# Antibody substitutions at an acidic surface of an archaeal MIP18 family-like protein

The target was an archaeal protein containing a MIP18 family-like domain. The binding site lay on strands rich in glutamate and aspartate, bordered by helices and loops.

Target sequence: MPTEEEVEEQLREVIDPELDINIVDLGLVREIDIEDDRVEILMTLTTPGCPLHSVFDEMVRQEVGGLPGVNEVDVELTFEPRWTPEEMSDEARNEIGHLPGMAGGF

Starting antibody Fv: VH: EVQLVESGGGLVQPGGSLRLSCAASGFKFIYHYMNWVRQAPGKGLEWVGQIKNRANGSTTHYAESVKGRFTISRDDSKNSLYLQMNSLKTEDTAVYYCARYSRRGGSLRYWGQGTTVTVSS VL: DIVMTQTPLSLSVTPGQPASISCKSSQSLVDSDGDIYLNWVLQKPGQSPQRLIYEGSRRASGVPDRFSGSGSGTDFTLKISRVEAEDVGVYYCMQSYDLRTFGQGTKLEIK

All structures and binding outcomes described here were computational predictions, with none measured experimentally. Binder residues carry the prefix H: (heavy chain) or L: (light chain), and target residues have none. Numbering is sequential along each chain, rather than by an antibody scheme. The starting design served as the first lead.

## H:F27N + H:R100V

H:F27 in CDR-H1 grazed E4, while H:R100 in CDR-H3 formed salt bridges with E4 and D33. Predicted binding was far weaker after their replacement. No reliable pose emerged; removing a charge between two carboxylates was a plausible cause, but neither substitution was isolated.

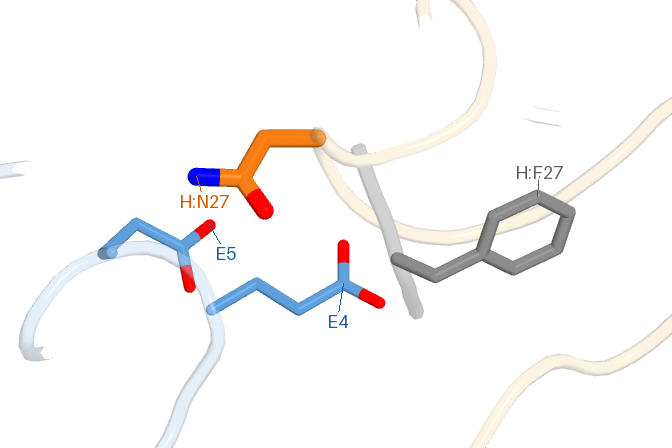
H:F27N overlaid on the earlier pose near E4 and E5, with the old side chain gray, the new one orange and target residues blue. These views use one predicted model apiece and draw its polar contacts as dashes; only those that persist from model to model count as bonds in the text.

## H:F27N + H:K28Y

H:K28, next to the peripheral H:F27, lay against E4 and E8, hydrogen-bonding to the first through its backbone and pairing with the second by charge. This variant scored far below the current lead and could not be placed confidently. Either the lost charge or a polar residue at H:27 might have been responsible.

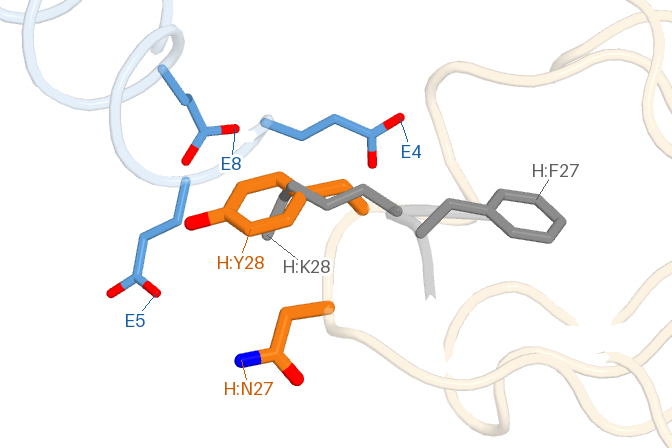
H:F27N + H:K28Y beside E4, E5 and E8.

## H:R103N + L:Y54H

H:R103 in CDR-H3 formed salt bridges with E40 and E76 and contacted D33 and L42; framework residue L:Y54 rested on E35. The pair was predicted to be severely damaging. The pose was uncertain, although a short, neutral asparagine could hardly have replaced those bridges.

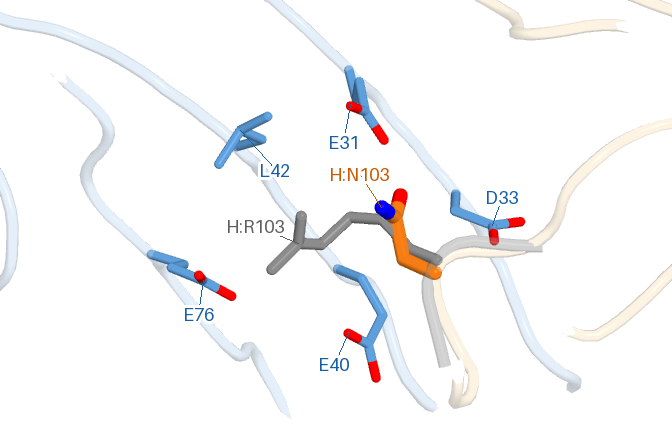
H:R103N overlaid on the earlier pose near D33, E40 and E76.

## H:R100K + H:Y101E

H:R100 bridged E4 and D33, whereas H:Y101 only brushed E31. Predicted affinity was higher, and the variant became the current lead. H:K100 kept only the D33 bridge, and H:E101 made little contact. Nearby, H:H32 settled against D33, H:S102 switched its hydrogen bond from D33 to E35, and H:R104 traded its E40 salt bridge for a backbone hydrogen bond. The gain may have reflected this rearrangement and could not be assigned to either substitution.

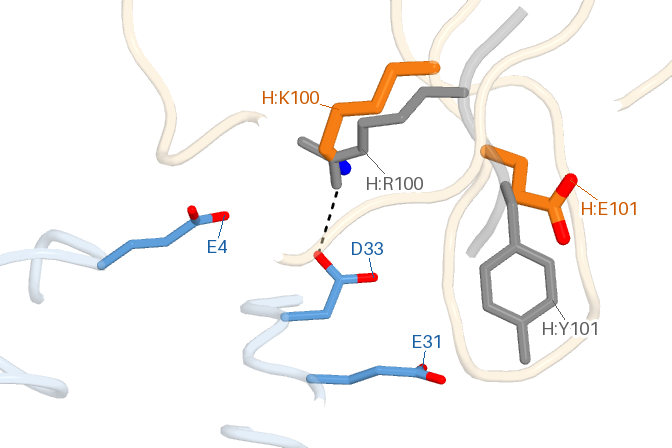
H:R100K + H:Y101E with E4, E31 and D33.

## H:Y31D + H:S102W

H:Y31 in CDR-H1 hydrogen-bonded to E8 and covered V29 through I32, while H:S102 bonded to E35. The variant scored far below the current lead, with no dependable pose. Aspartate probably exchanged broad packing for charge repulsion, and tryptophan may have crowded CDR-H3.

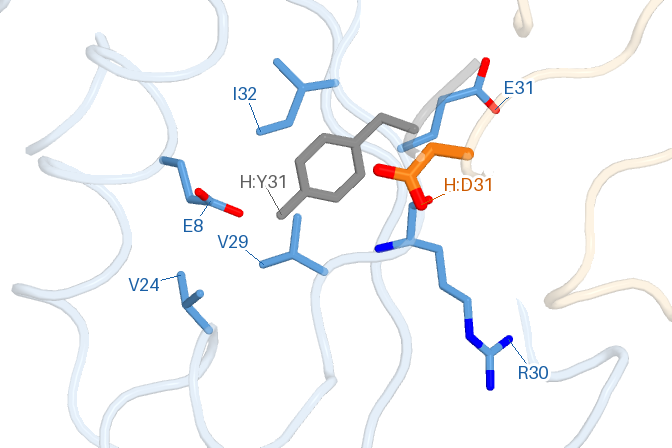
H:Y31D near E8 and V29 through I32.

## H:R103Y + H:R104F

H:R103 now bridged E31 and E76; H:R104 lay against the like-charged R38, its backbone bonded to E40. With both made aromatic, predicted binding was much weaker. No pose could be trusted, but losing positive charge over acidic strands was a likely explanation.

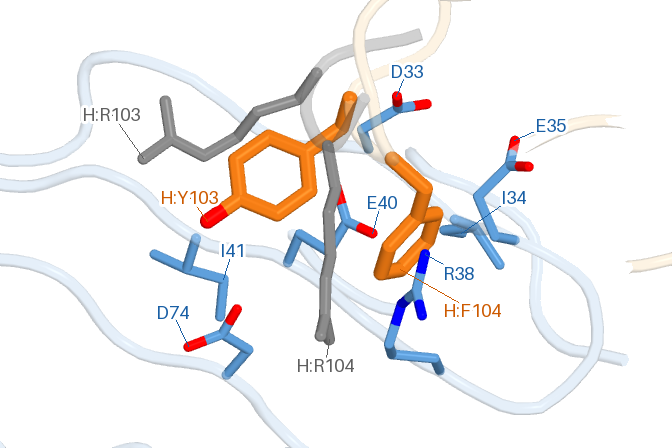
H:R103Y + H:R104F overlaid on the earlier pose near D33, R38 and E40.

## H:F27L + H:A55L

H:F27 scarcely reached E4, and H:A55 in CDR-H2 leaned on R30. The two leucines were predicted to be tolerated, without displacing the current lead. H:L27 remained peripheral, and H:L55 kept the R30 contact while adding a backbone hydrogen bond. Leucine may have preserved a hydrophobic role at H:27 that asparagine could not.

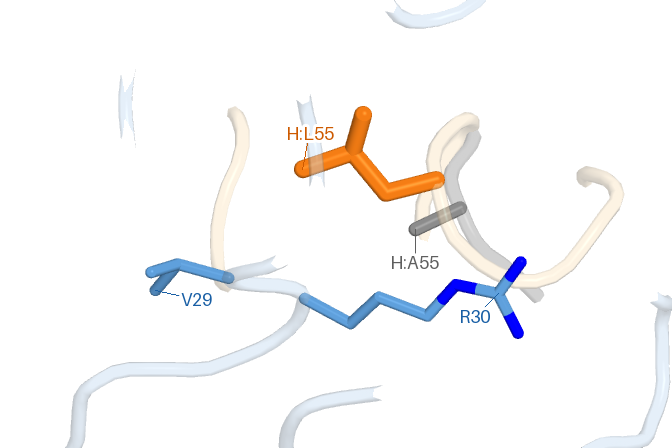
H:A55L beside V29 and R30.

## H:R104D

H:R104 touched R38 despite their shared charge and made a backbone hydrogen bond to E40. Charge reversal left predicted affinity about the same and was not carried forward. In a shifted pose, H:D104 paired with R38 but approached E35 and E40, so attraction and repulsion may have cancelled.

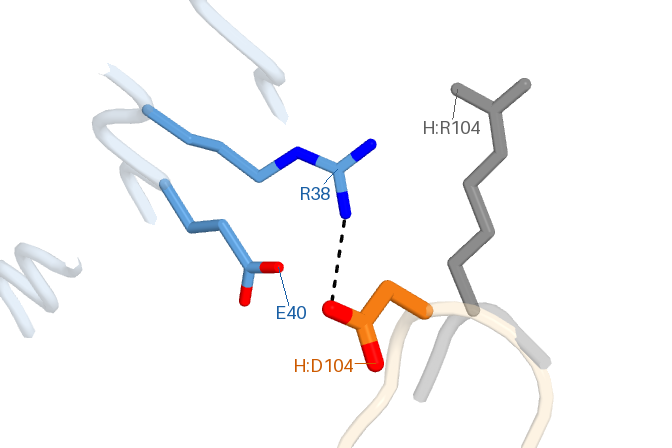
H:R104D near R38 and E40, with the earlier binder overlaid on the new pose.

## H:R109G

H:R109 in CDR-H3 formed a salt bridge with E35 and hydrogen-bonded to the I34 backbone. Predicted binding was weaker with glycine. The position lost all steady contact, and H:Y33 and H:N56 lost their hydrogen bonds to E31, suggesting that the arginine also steadied the wider interface.

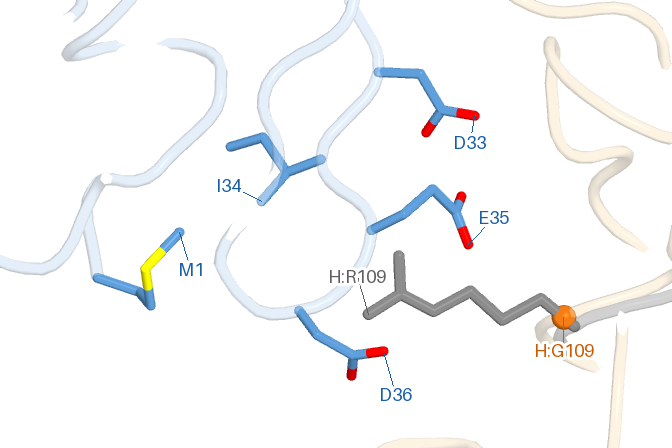
H:R109G near I34 and E35.

## H:R103Y

Besides bridging E31 and E76, H:R103 lay across D33 and L42 and bonded to D33 through its backbone. This single substitution was predicted to be highly damaging. Tyrosine retained the packing and backbone bond and even hydrogen-bonded to E76, which pointed to positive charge as the missing ingredient.

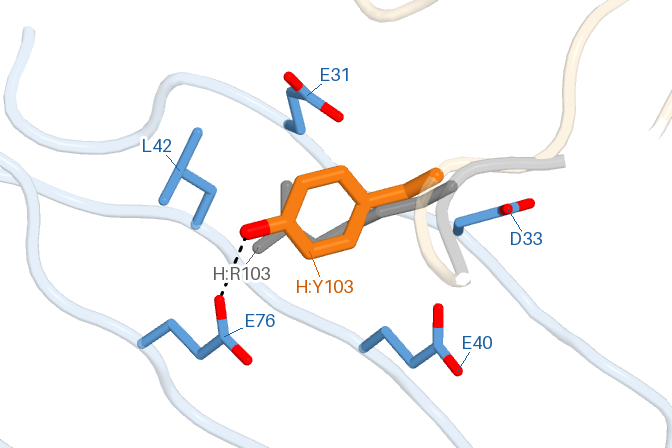
H:R103Y among E31, D33, L42 and E76.

## H:N56W

H:N56 in CDR-H2 hydrogen-bonded to E31. The tryptophan variant scored above the current lead and replaced it. H:W56 preserved the bond while reaching L42, E80 and P81. Indole combines a hydrogen-bond donor with a broad nonpolar face, which probably suited a carboxylate adjoining a hydrophobic patch.

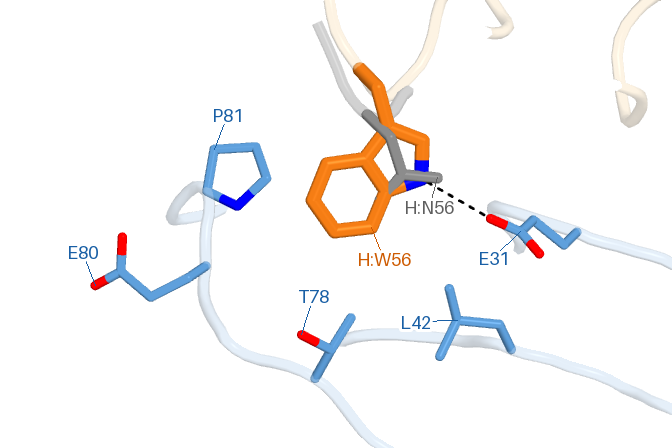
H:N56W with E31, L42, E80 and P81.

## H:Y31F

H:Y31 lay over V29 through I32 and hydrogen-bonded to E8. Removing its hydroxyl left predicted binding essentially unchanged, and tyrosine was kept. The pose shifted, placing H:F31 against R30, L42 and P81, so alternative ring packing may have compensated for the lost bond.

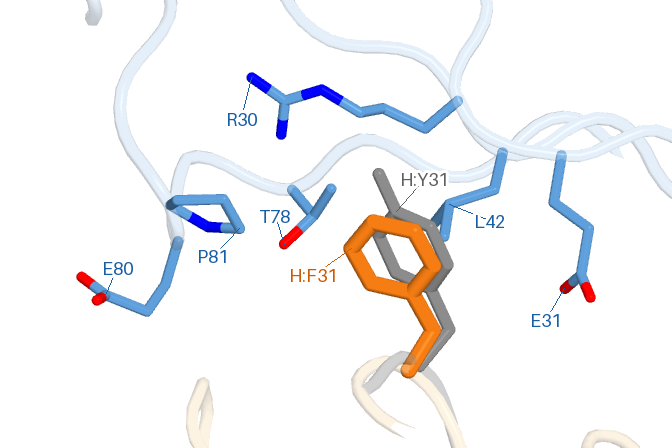
H:Y31F near R30, L42 and P81, with the earlier binder overlaid on the new pose.

## H:R103P + L:S61D

H:R103 still bridged E31 and E76, while L:S61 in CDR-L2 lightly touched D36. Predicted affinity was far lower for this variant. Proline kept only packing against D33, without salt bridges or the backbone bond, and L:D61 brought negative charge close to D36. Both changes plausibly contributed.

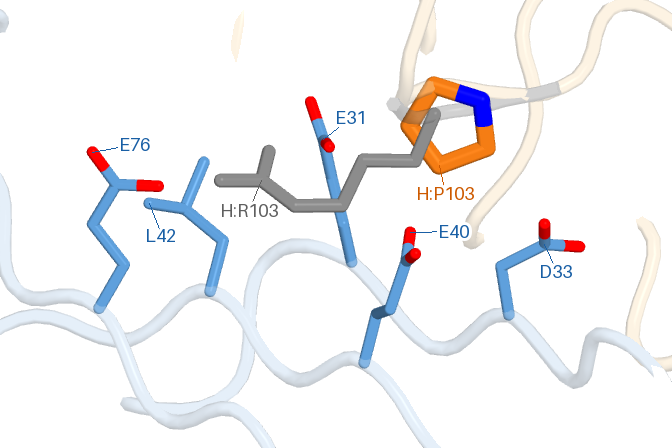
H:R103P near E31, D33 and E76.

## H:I30L + H:S102E

H:I30 had no persistent target contact, and H:S102 by now only skimmed D33 and E35. The variant scored far below the current lead. H:L30 hardly reached E8, but H:E102 sat close to D33 and E35, and the salt bridge from H:K100 to D33 disappeared. Repulsion was the likelier cause, although it was not tested separately.

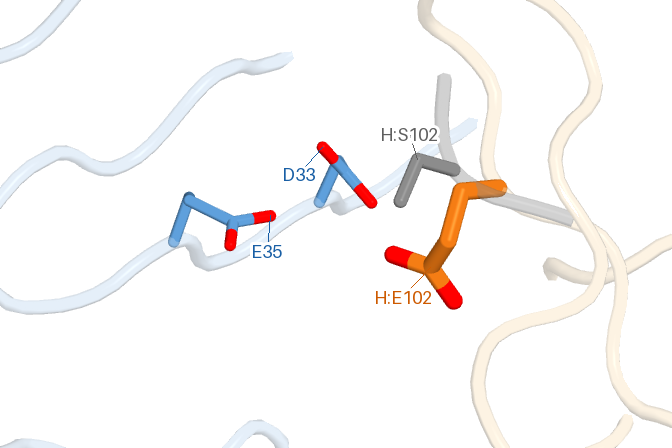
H:S102E beside D33 and E35.

## H:F29L + L:Y54W

H:F29 in CDR-H1 made no steady contact with the target, and L:Y54 rested on E35. Together the substitutions were predicted to be advantageous, and both entered the current lead. H:L29 stayed off the target and L:W54 still met E35. Elsewhere, H:K28 moved its packing from E4 and E5 to E8, and H:N53 gained a hydrogen bond to E31, suggesting an indirect adjustment of the loops.

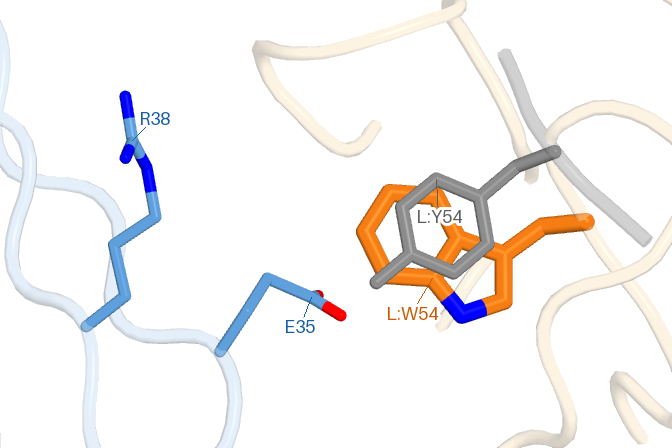
L:Y54W near E35 and R38.

## L:W54Y

L:W54 lay against E35. Restoring tyrosine made little difference to predicted affinity, so the current lead retained tryptophan. Either ring packed against E35, implying that the preceding gain owed more to H:F29L, though no direct contact explained it.

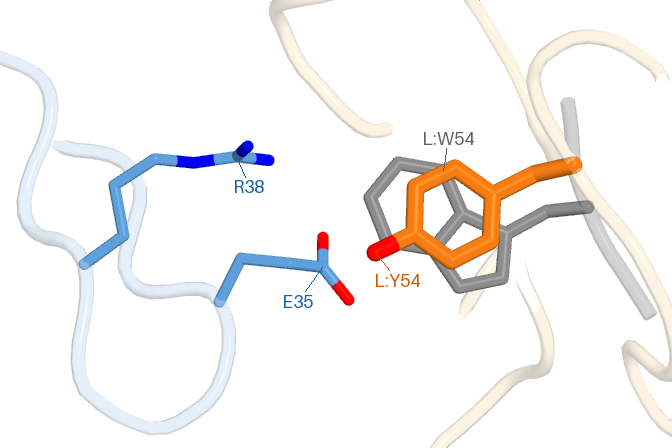
L:W54Y near E35 and R38.

## H:R54S + H:K100R

H:R54 in CDR-H2 hydrogen-bonded to the E86 backbone, and H:K100 paired with D33. Predicted binding became much weaker. H:S54 merely grazed E80, and although H:R100 kept the D33 bridge, the pose shifted and H:K28 lost its bonds to E4 and E8. Either shorter reach at H:54 or added bulk at H:100 could have caused the movement.

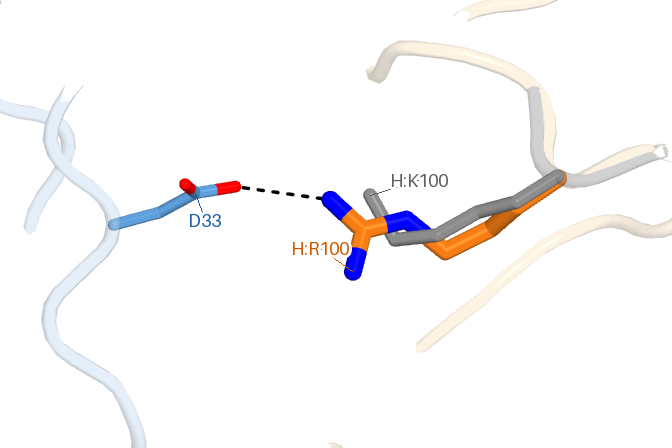
H:K100R beside D33, with the earlier binder overlaid on the new pose.

## Final design and target preferences

The best design carried H:F29L + H:N56W + H:R100K + H:Y101E + L:Y54W. Its interface was modelled with confidence, and its predicted binding was far stronger than that of the starting design.

Final sequence: VH: EVQLVESGGGLVQPGGSLRLSCAASGFKLIYHYMNWVRQAPGKGLEWVGQIKNRAWGSTTHYAESVKGRFTISRDDSKNSLYLQMNSLKTEDTAVYYCAKESRRGGSLRYWGQGTTVTVSS VL: DIVMTQTPLSLSVTPGQPASISCKSSQSLVDSDGDIYLNWVLQKPGQSPQRLIWEGSRRASGVPDRFSGSGSGTDFTLKISRVEAEDVGVYYCMQSYDLRTFGQGTKLEIK

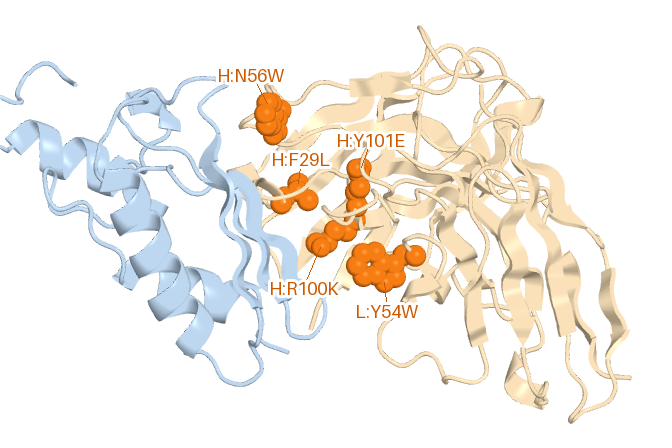
The final complex, with the target pale blue, the binder pale orange and side chains differing from the start shown as orange spheres.

The predictions favored long, positive CDR-H3 side chains aimed at particular carboxylates: H:R103 at E31, E40 and E76, H:R109 at E35, and H:K100 at D33. Single substitutions supported the first two most directly. Placement appeared to matter more than net charge, since H:104, beside R38, accepted aspartate.

Around this core, they favored aromatic packing, notably tryptophan at H:56, which bonded to E31 while covering E80 and P81. Tyrosine or phenylalanine served at H:31, and tyrosine or tryptophan at L:54. H:K28, H:R54 and L:R51 supplied further modelled contacts with E8, E86 and E35, respectively.

The predictions disfavored removing the arginine at H:103 or H:109. Less certainly, because the evidence came from paired substitutions, they argued against acidic residues at H:31, H:102 and L:61, asparagine at H:27, and loss of the basic side chains at H:28, H:54 and H:100.